The binder covers a stretch of β-sheet on its target, a DUF3276 family protein from unclassified Flavobacteriaceae. This surface mixes positively charged and aromatic side chains, and it extends onto a loop between strands and a loop near the N-terminus. The binder is a helical minibinder of 94 residues.

Target sequence: MDVNKIHRSPVMSHRFRSRHKTYFFDIYENKHGNHYLKLTQSIRDINSTAENPQYFRETLHIYEDSIYEFYQHFKEVIRLIEQKNKNNPSIKRKCG

Starting binder: SVAARMAALARELEGSENYEEYAFRIIRNMTLEELRAFIEALERSDNPQAKSLARRLRSLLRVVEAGGSEEEYDDALTDAAVQLLDILEAARNQ

Co-folded model of the target and the binder:
């Protein structure tokens, strides 16, 4: 049995890693030609060993009709976080 | 041709070269025959991390052979891909 016959491959995949976390941005095409994002976060359990690693996964599906609005909200959240950090640098440090 | 890439990947994993993109694509596109060949190559390695990955991949093979759901397969494949990336990253940092 072919592995690809059981599981569809994404049409495009991007990933990045940060410490013990891996993020997958997999783009799939449905049967109607529309695209969606499958966003997967994998977190390696820091208490597991390199010889027997354990992983926790979370997955979101963001469909074509929602992905632009998701992006706009996410962009605004980032802007607000950066603005608060810029306006209150002492919050990150203990100030008497 | 895919079998040749599998053998090359097994040798490169032992050599600590950066083949993350290539390895990731191979794992996600393997046939069952290719998956079995890759597992066997990893098991023959003296590298403990290669043997560990082989164990993970045998768990993936069991999901496929038992007729597991697409979600069960995808979860197992994701863990195997992440473990491979962890191994390659650790090898480069040594």
């Amino acid at each position: 049995m072919d592995v690809n016959k059981i599981h569809r491959s994404p049409v495009m995949s991007h990933r990045f890693r940060s410490r013990h976390k891996t993020y997958f941005f997999d783009i799939y095409e449905n049967k109607h030609g529309n695209h969606y994002l499958k966003l997967t976060q994998s977190i390696r359990d820091i208490n597991s060993t390199a010889e027997n690693p354990q992983y926790f996964r979370e997955t979101l599906h963001i469909y074509e009709d929602s992905i632009y609005e998701f992006y706009q909200h996410f962009k605004e959240v980032i802007r607000l976080i950066e603005q608060k950090n810029k306006n209150n640098p002492s919050i990150k440090r203990k100030c008497g | 041709s895919v079998a040749a890439r599998m053998a090359a990947l097994a040798r490169e994993l032992e050599g600590s070269e950066n083949y993350e993109e290539y390895a990731f694509r191979i794992i996600r596109n393997m046939t069952l025959e290719e998956l079995r060949a890759f597992i066997e190559a990893l098991e023959r390695s003296d590298n403990p991390q290669a043997k560990s990955l082989a164990r993970r991949l045998r768990s993936l093979l069991r999901v496929v052979e038992a007729g597991g759901s697409e979600e069960e397969y995808d979860d197992a494949l994701t863990d195997a891909a992440v473990q491979l990336l962890d191994i390659l990253e650790a090898a480069r940092n040594q």

All structures and outcomes here are model predictions, and none has been checked by experiment. Each trial makes one mutation in the reference, the best design so far, which at first is the starting binder. Residues belong to the binder unless marked as the target's.

## Trial 1: D79E

Q: If the D79E variant were made, would it lose its grip on the target?

A: Yes, its predicted grip loosens greatly. D79, in helix 5, rests against target Y55 and forms a salt bridge with target R57. With glutamate, the model cannot place the binder reliably. The charge is unchanged, so the extra length is the likely problem.

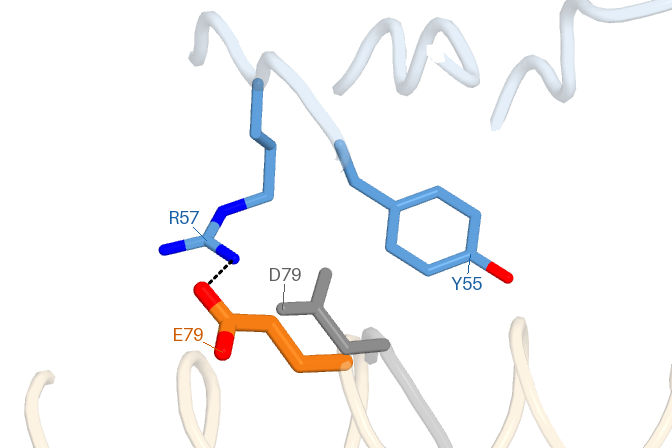
D79E beside target Y55 and R57, with the old side chain gray, the new one orange and target residues blue. Throughout, dashed lines are the polar contacts of just the one model drawn; only those that persist from model to model count as bonds in the text.

## Trial 2: Y73F

Q: Following Y73F, how does the binder compare with the reference?

A: It is predicted to bind worse. In helix 5, either ring lies against target V3 and H7, and R28 gains contact with target S9. Only a hydroxyl is removed, and the contacts do not explain the decline.

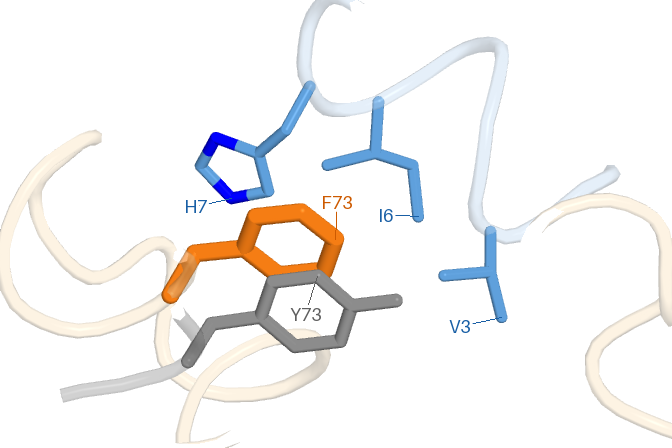
Y73F with target V3, I6 and H7.

## Trial 3: Y73I

Q: How does Y73I affect the thermodynamic favourability of binding?

A: Predicted favourability goes up. Where tyrosine leaned on target V3 and H7, isoleucine only grazes target I6 and H7. The gains lie elsewhere: R28 hydrogen-bonds to target S13, M30 makes a backbone hydrogen bond with target I6, and L32 settles against that same residue. A smaller side chain may let the target's N-terminal loop sit more snugly. Y73I is carried forward in the new reference.

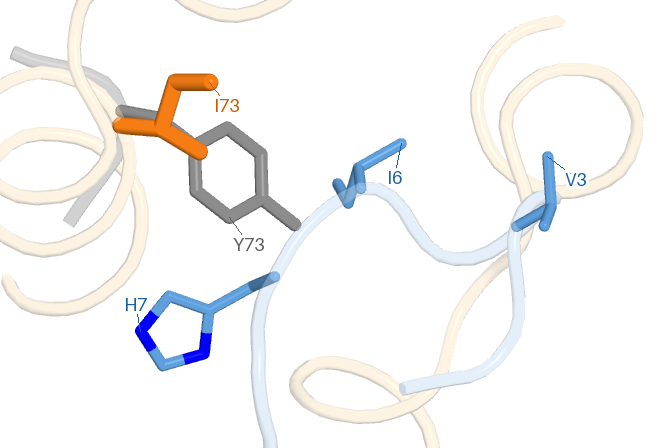
Y73I with target V3, I6 and H7.

## Trial 4: L85F

Q: Does the L85F variant retain, exceed or fall short of the reference's binding?

A: It falls far short in the prediction. L85, in helix 5, nestles against target R15 and R17, whose long stems can suit an aliphatic partner. Phenylalanine gives no dependable complex, perhaps because a rigid ring fits this space poorly.

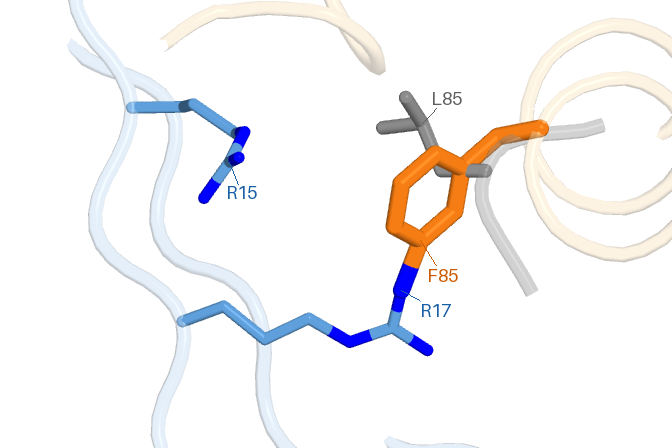
L85F with target R15 and R17.

## Trial 5: D74P

Q: Is D74P favourable or unfavourable for binding?

A: Neither; it looks neutral in the model. D74, in helix 5, touches and hydrogen-bonds to target H7 and forms a salt bridge with target K38. Proline keeps only the nonpolar contact with the histidine, so the aspartate's polar bonds seem to add little overall. The reference keeps D74.

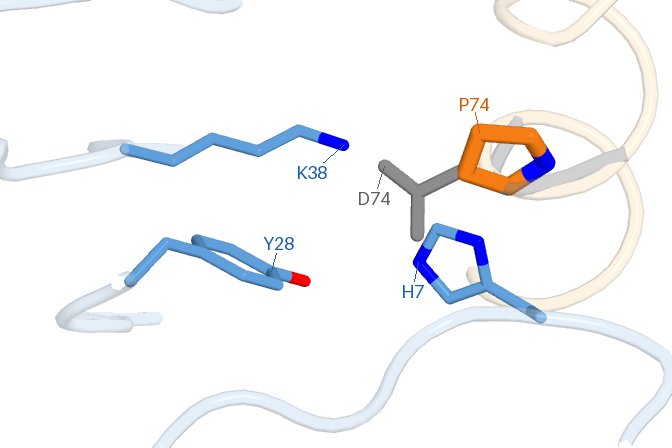
D74P with target H7, Y28 and K38.

## Trial 6: D75S

Q: Would the D75S variant lose its grip on the target?

A: No, its predicted grip stays about the same. D75, in helix 5, lies against target R57 and pairs with its charge. Serine substitutes hydrogen bonds from its side chain and backbone, which may compensate. Elsewhere, N29 now bonds to target K5 through backbone. The mutation is not adopted.

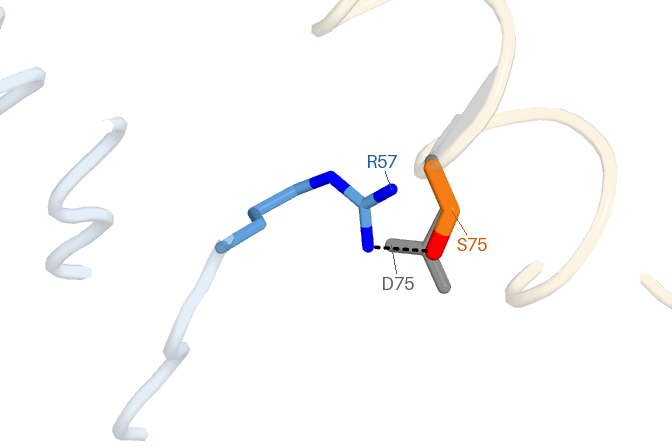
D75S with target R57.

## Trial 7: S52A

Q: How does the binder compare with the reference after S52A?

A: Its predicted binding is worse. S52, in helix 4, touches target E51 and hydrogen-bonds to its backbone. Alanine contacts target E51 and P53 but lacks the hydroxyl for that bond, a plausible cause of the decline. Farther off, D74 loses its hold on target H7, while L85 gains a backbone hydrogen bond to target R17.

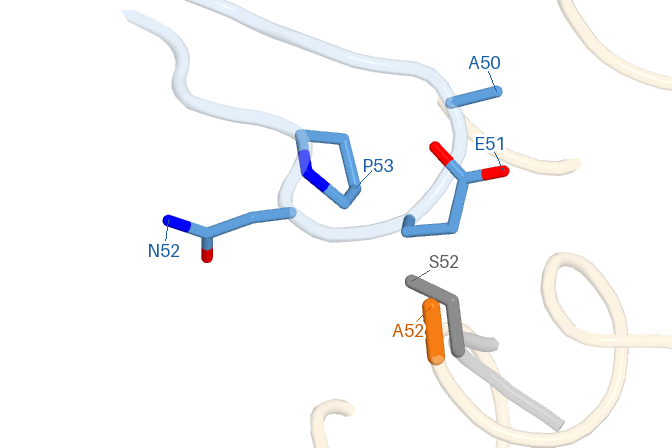
S52A with the target loop from A50 to P53.

## Trial 8: S52D

Q: What does S52D do to the favourability of binding?

A: Computed favourability drops steeply. Serine's bond to the backbone of target E51 gives way to a complex too uncertain to interpret. Aspartate is normally unable to donate a side-chain hydrogen bond, and it brings negative charge close to a glutamate. Both could explain why it fares worse than alanine.

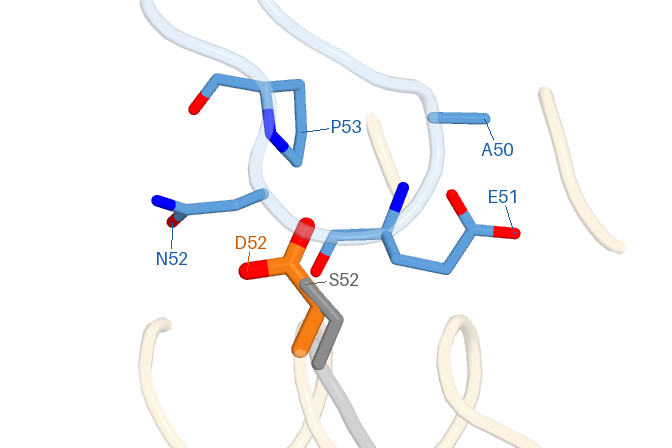
S52D overlaid on the reference pose, with target A50, E51, N52 and P53.

## Trial 9: E20M

Q: Does E20M retain, exceed or fall short of the reference's binding?

A: It is predicted to fall well short. E20, in helix 2, has a backbone hydrogen bond with target R15, and with methionine the binder finds no convincing position. A backbone contact alone does not explain this, though negative charge may be useful near the target's arginines.

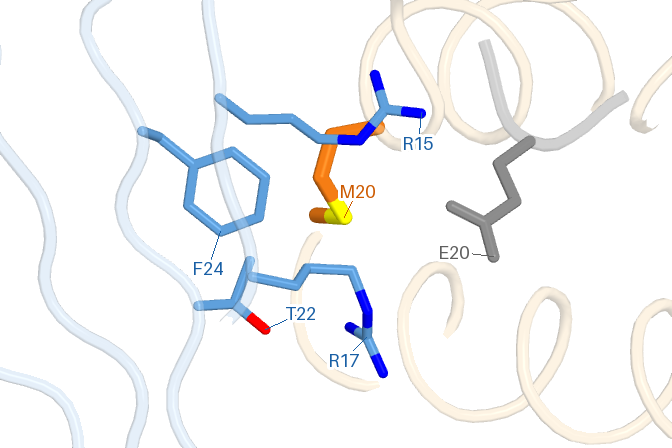
E20M overlaid on the reference pose, with target R15, R17, T22 and F24.

## Trial 10: D86P

Q: Is D86P favourable or unfavourable for binding?

A: Strongly unfavourable, the model predicts. D86, in helix 5, forms salt bridges with target R17 and R44 and a hydrogen bond with target Y55. The proline variant has no trustworthy bound arrangement. Proline removes the carboxylate and can also distort a helix, and this trial cannot separate those effects.

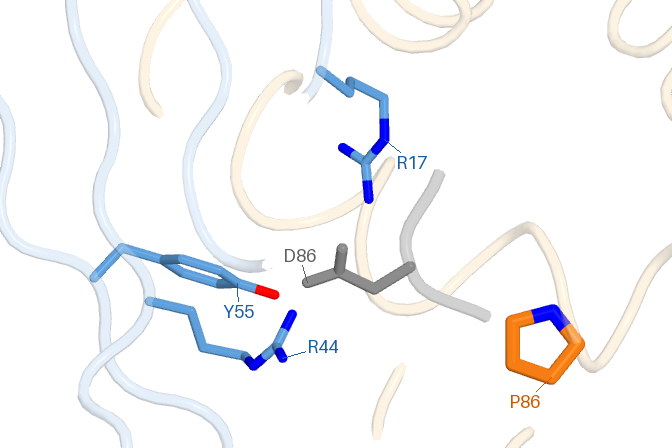
D86P overlaid on the reference pose, with target R17, R44 and Y55.

## Trial 11: E89L

Q: If E89L were made, would the binder lose its grip?

A: Yes, its modelled grip becomes far looser. E89, one turn beyond D86, also forms a salt bridge with target R17. Leucine cannot pair with that charge, and the docking becomes uncertain. The arginine appears to need an acidic partner here even with D86 present.

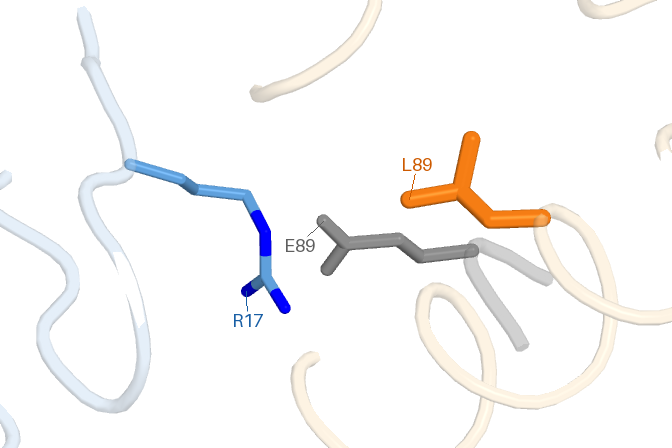
E89L overlaid on the reference pose, with target R17.

## Trial 12: L77F

Q: Following L77F, how does binding compare with the reference?

A: It is predicted to be much worse. Both side chains contact target H7 from helix 5, but the surroundings shift. R28 gives up its bonds to target S13 and D26, and N29 its bond to target K5. Instead, R28 and M30 make backbone hydrogen bonds with target N4 and V3, respectively. The larger ring may push the target's N-terminal loop into a poorer arrangement.

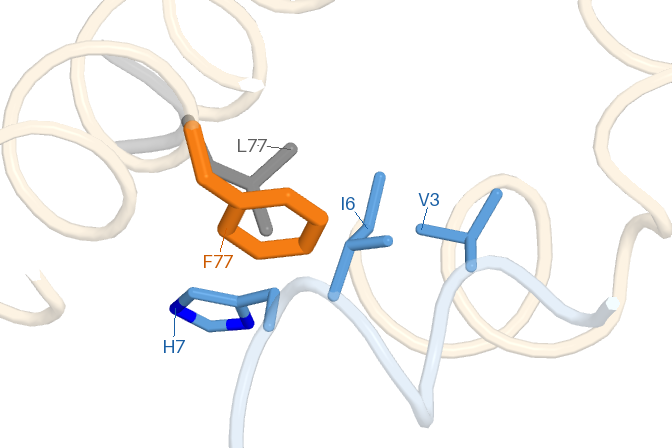
L77F with target V3, I6 and H7.

## Trial 13: D75Q

Q: How is the favourability of binding affected by D75Q?

A: It is essentially unaffected in the model. Glutamine still lies against target R57, without aspartate's salt bridge, and Q49 slips away from target A50. As with serine, the charge at position 75 seems dispensable, possibly because D79 also pairs with that arginine. The reference keeps D75.

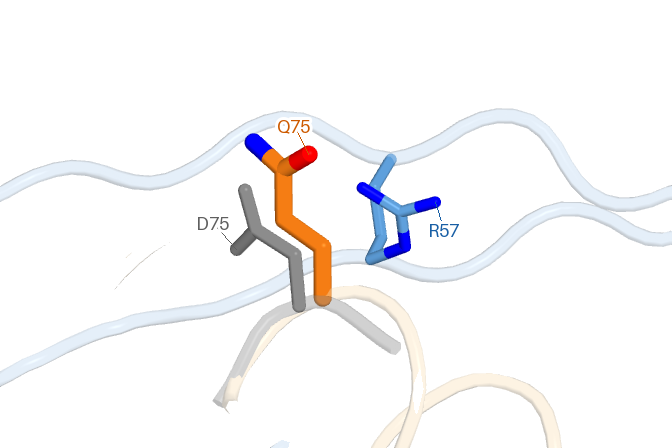
D75Q with target R57.

## Trial 14: Q83Y

Q: Does the Q83Y variant retain, exceed or fall short of the reference's binding?

A: Its predicted binding falls far short. Like glutamine, tyrosine reaches from helix 5 to target P53 and Y55. It adds a hydrogen bond to the backbone of target E51, and R56 gains one to target N52. However, N29 releases target K5, and R28 leaves target S13 and D26 to sit near the like charge of target R15. The bulky ring may shift the binder, costing more at a distance than it gains locally.

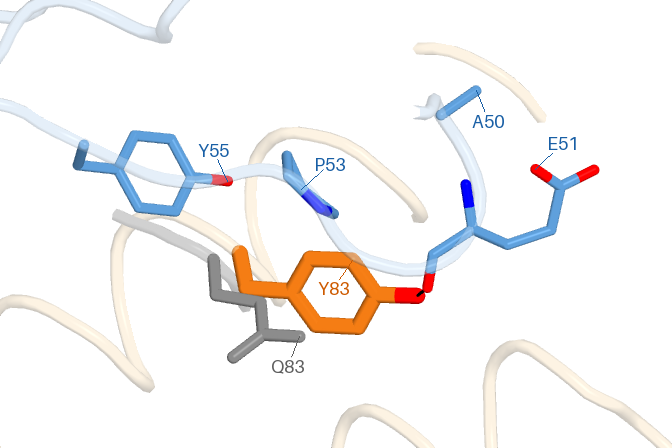
Q83Y with target A50, E51, P53 and Y55.

## Trial 15: E70I

Q: Is E70I favourable or unfavourable for binding?

A: Neither; it is predicted to be roughly neutral. E70, in helix 5, only skims target H7 and R8, and isoleucine just brushes the arginine. R28 picks up contacts with target H7, and L35 with target I6, without clear benefit. This peripheral position seems tolerant, and E70 stays.

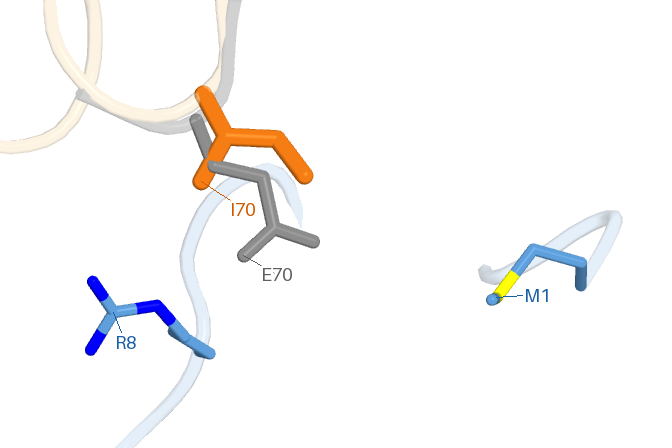
E70I with target M1 and R8.

## Trial 16: Q49W

Q: Would a binder carrying Q49W lose its grip on the target?

A: Yes, the expected grip weakens drastically. Q49, in helix 4, touches target A50, whereas tryptophan leaves the binder's placement in doubt. That contact disappeared harmlessly with D75Q, so the large ring is a likelier cause than the loss of glutamine's contact.

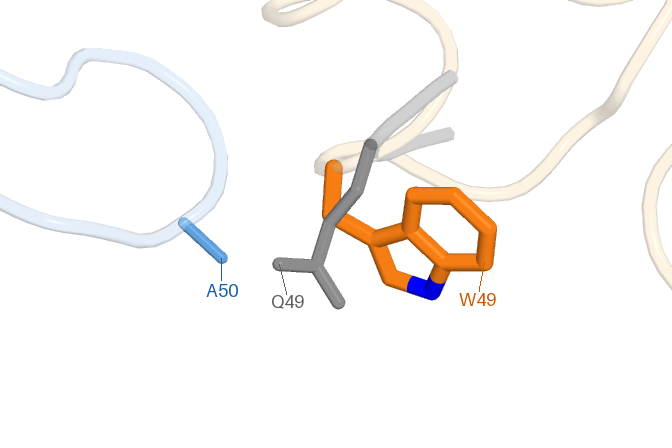
Q49W with target A50.

## Trial 17: R56L

Q: After R56L, how does the binder compare with the reference?

A: It binds far worse in the model. R56, in helix 4, hydrogen-bonds to the backbone of target P53 and lies along target Y55. Leucine scarcely reaches either. E21 and S52 gain contacts, but V64 parts from target I6 and L85 from target R15. Arginine's reach and hydrogen-bonding tip probably help hold the binder in place.

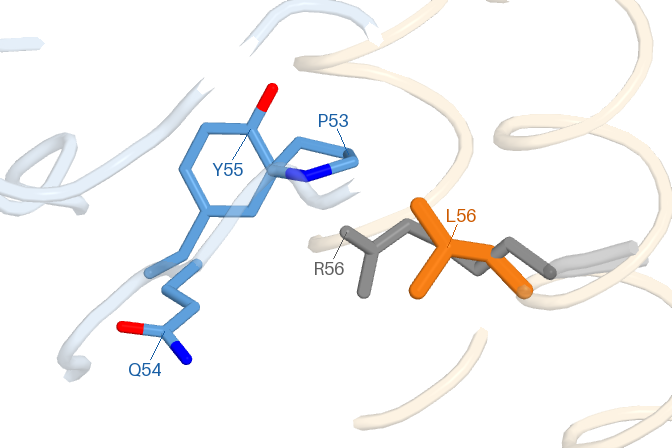
R56L with target P53, Q54 and Y55.

## Trial 18: D74Y

Q: What does D74Y do to the thermodynamic favourability of binding?

A: Predicted favourability goes up. Tyrosine gives up aspartate's hydrogen bond to target H7 and salt bridge with target K38. In exchange, it lies against target H7, K38 and T40 and hydrogen-bonds to the threonine, while Q49 loses touch with target A50. Proline had suggested that the old bonds were expendable, and the gain probably comes from covering more surface with a ring whose hydroxyl finds a partner. D74Y joins the reference.

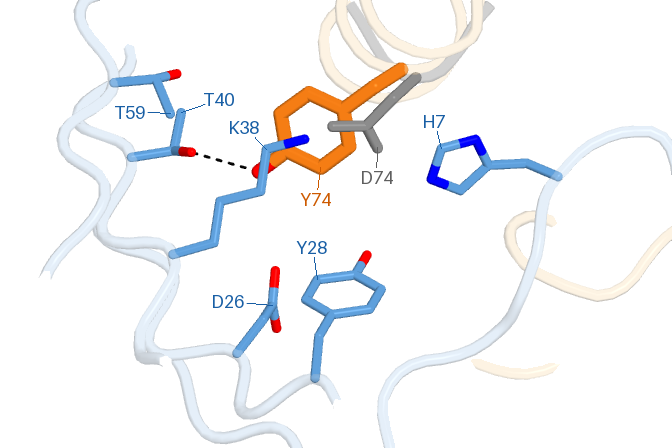
D74Y with target H7, D26, Y28, K38, T40 and T59.

## Trial 19: L85Q

Q: Does L85Q retain, exceed or fall short of the reference's binding?

A: It falls far short, according to the model. Replacing the leucine against target R15 and R17 with polar glutamine yields no credible complex. Together with L85F, this suggests that both leucine's shape and its nonpolar character matter.

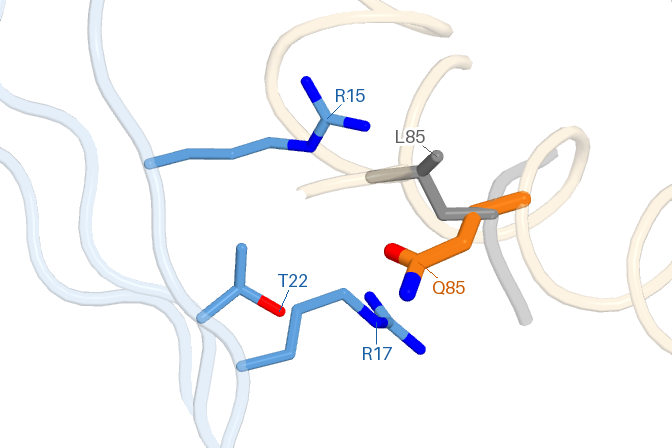
L85Q overlaid on the reference pose, with target R15, R17 and T22.

## What the target wants

The best design carries Y73I and D74Y. It is predicted to bind far better than the starting binder, and its interface is modelled with confidence.

Final binder: SVAARMAALARELEGSENYEEYAFRIIRNMTLEELRAFIEALERSDNPQAKSLARRLRSLLRVVEAGGSEEEIYDALTDAAVQLLDILEAARNQ

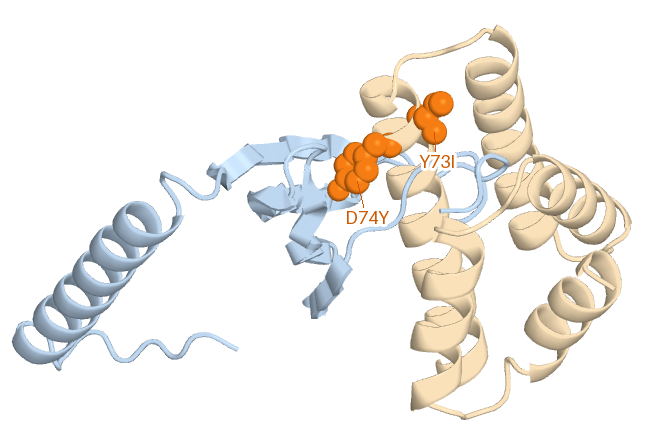
The final complex, with the target pale blue, the binder pale orange and the changed side chains as orange spheres.

Along helix 5, the predictions favour acids facing the target's arginines: a short aspartate at 79 for target R57, aspartate at 86 for target R17 and R44, and glutamate at 89 for target R17. Between them, they favour leucine at 85. The binder's F24, T78 and V82 cover target F24, and R28 bonds to target S13 and D26, though none of these was mutated.

At the loop from target A50 to P53, the predictions favour hydrogen-bond donors to the backbone, a small serine at 52 and a long arginine at 56. Near the target's N-terminus, they favour aliphatic side chains at 73 and 77, with tyrosine at 74 reaching target T40. Positions 70 and 75 tolerate the replacements tried.

The predictions argue against large rings at 49, 77, 83 and 85, glutamine at 85, negative charge at 52, a longer acid at 79, and nonpolar replacements for the acids at 20, 86 and 89. A new local contact appears worthwhile only when the rest of the interface keeps its fit.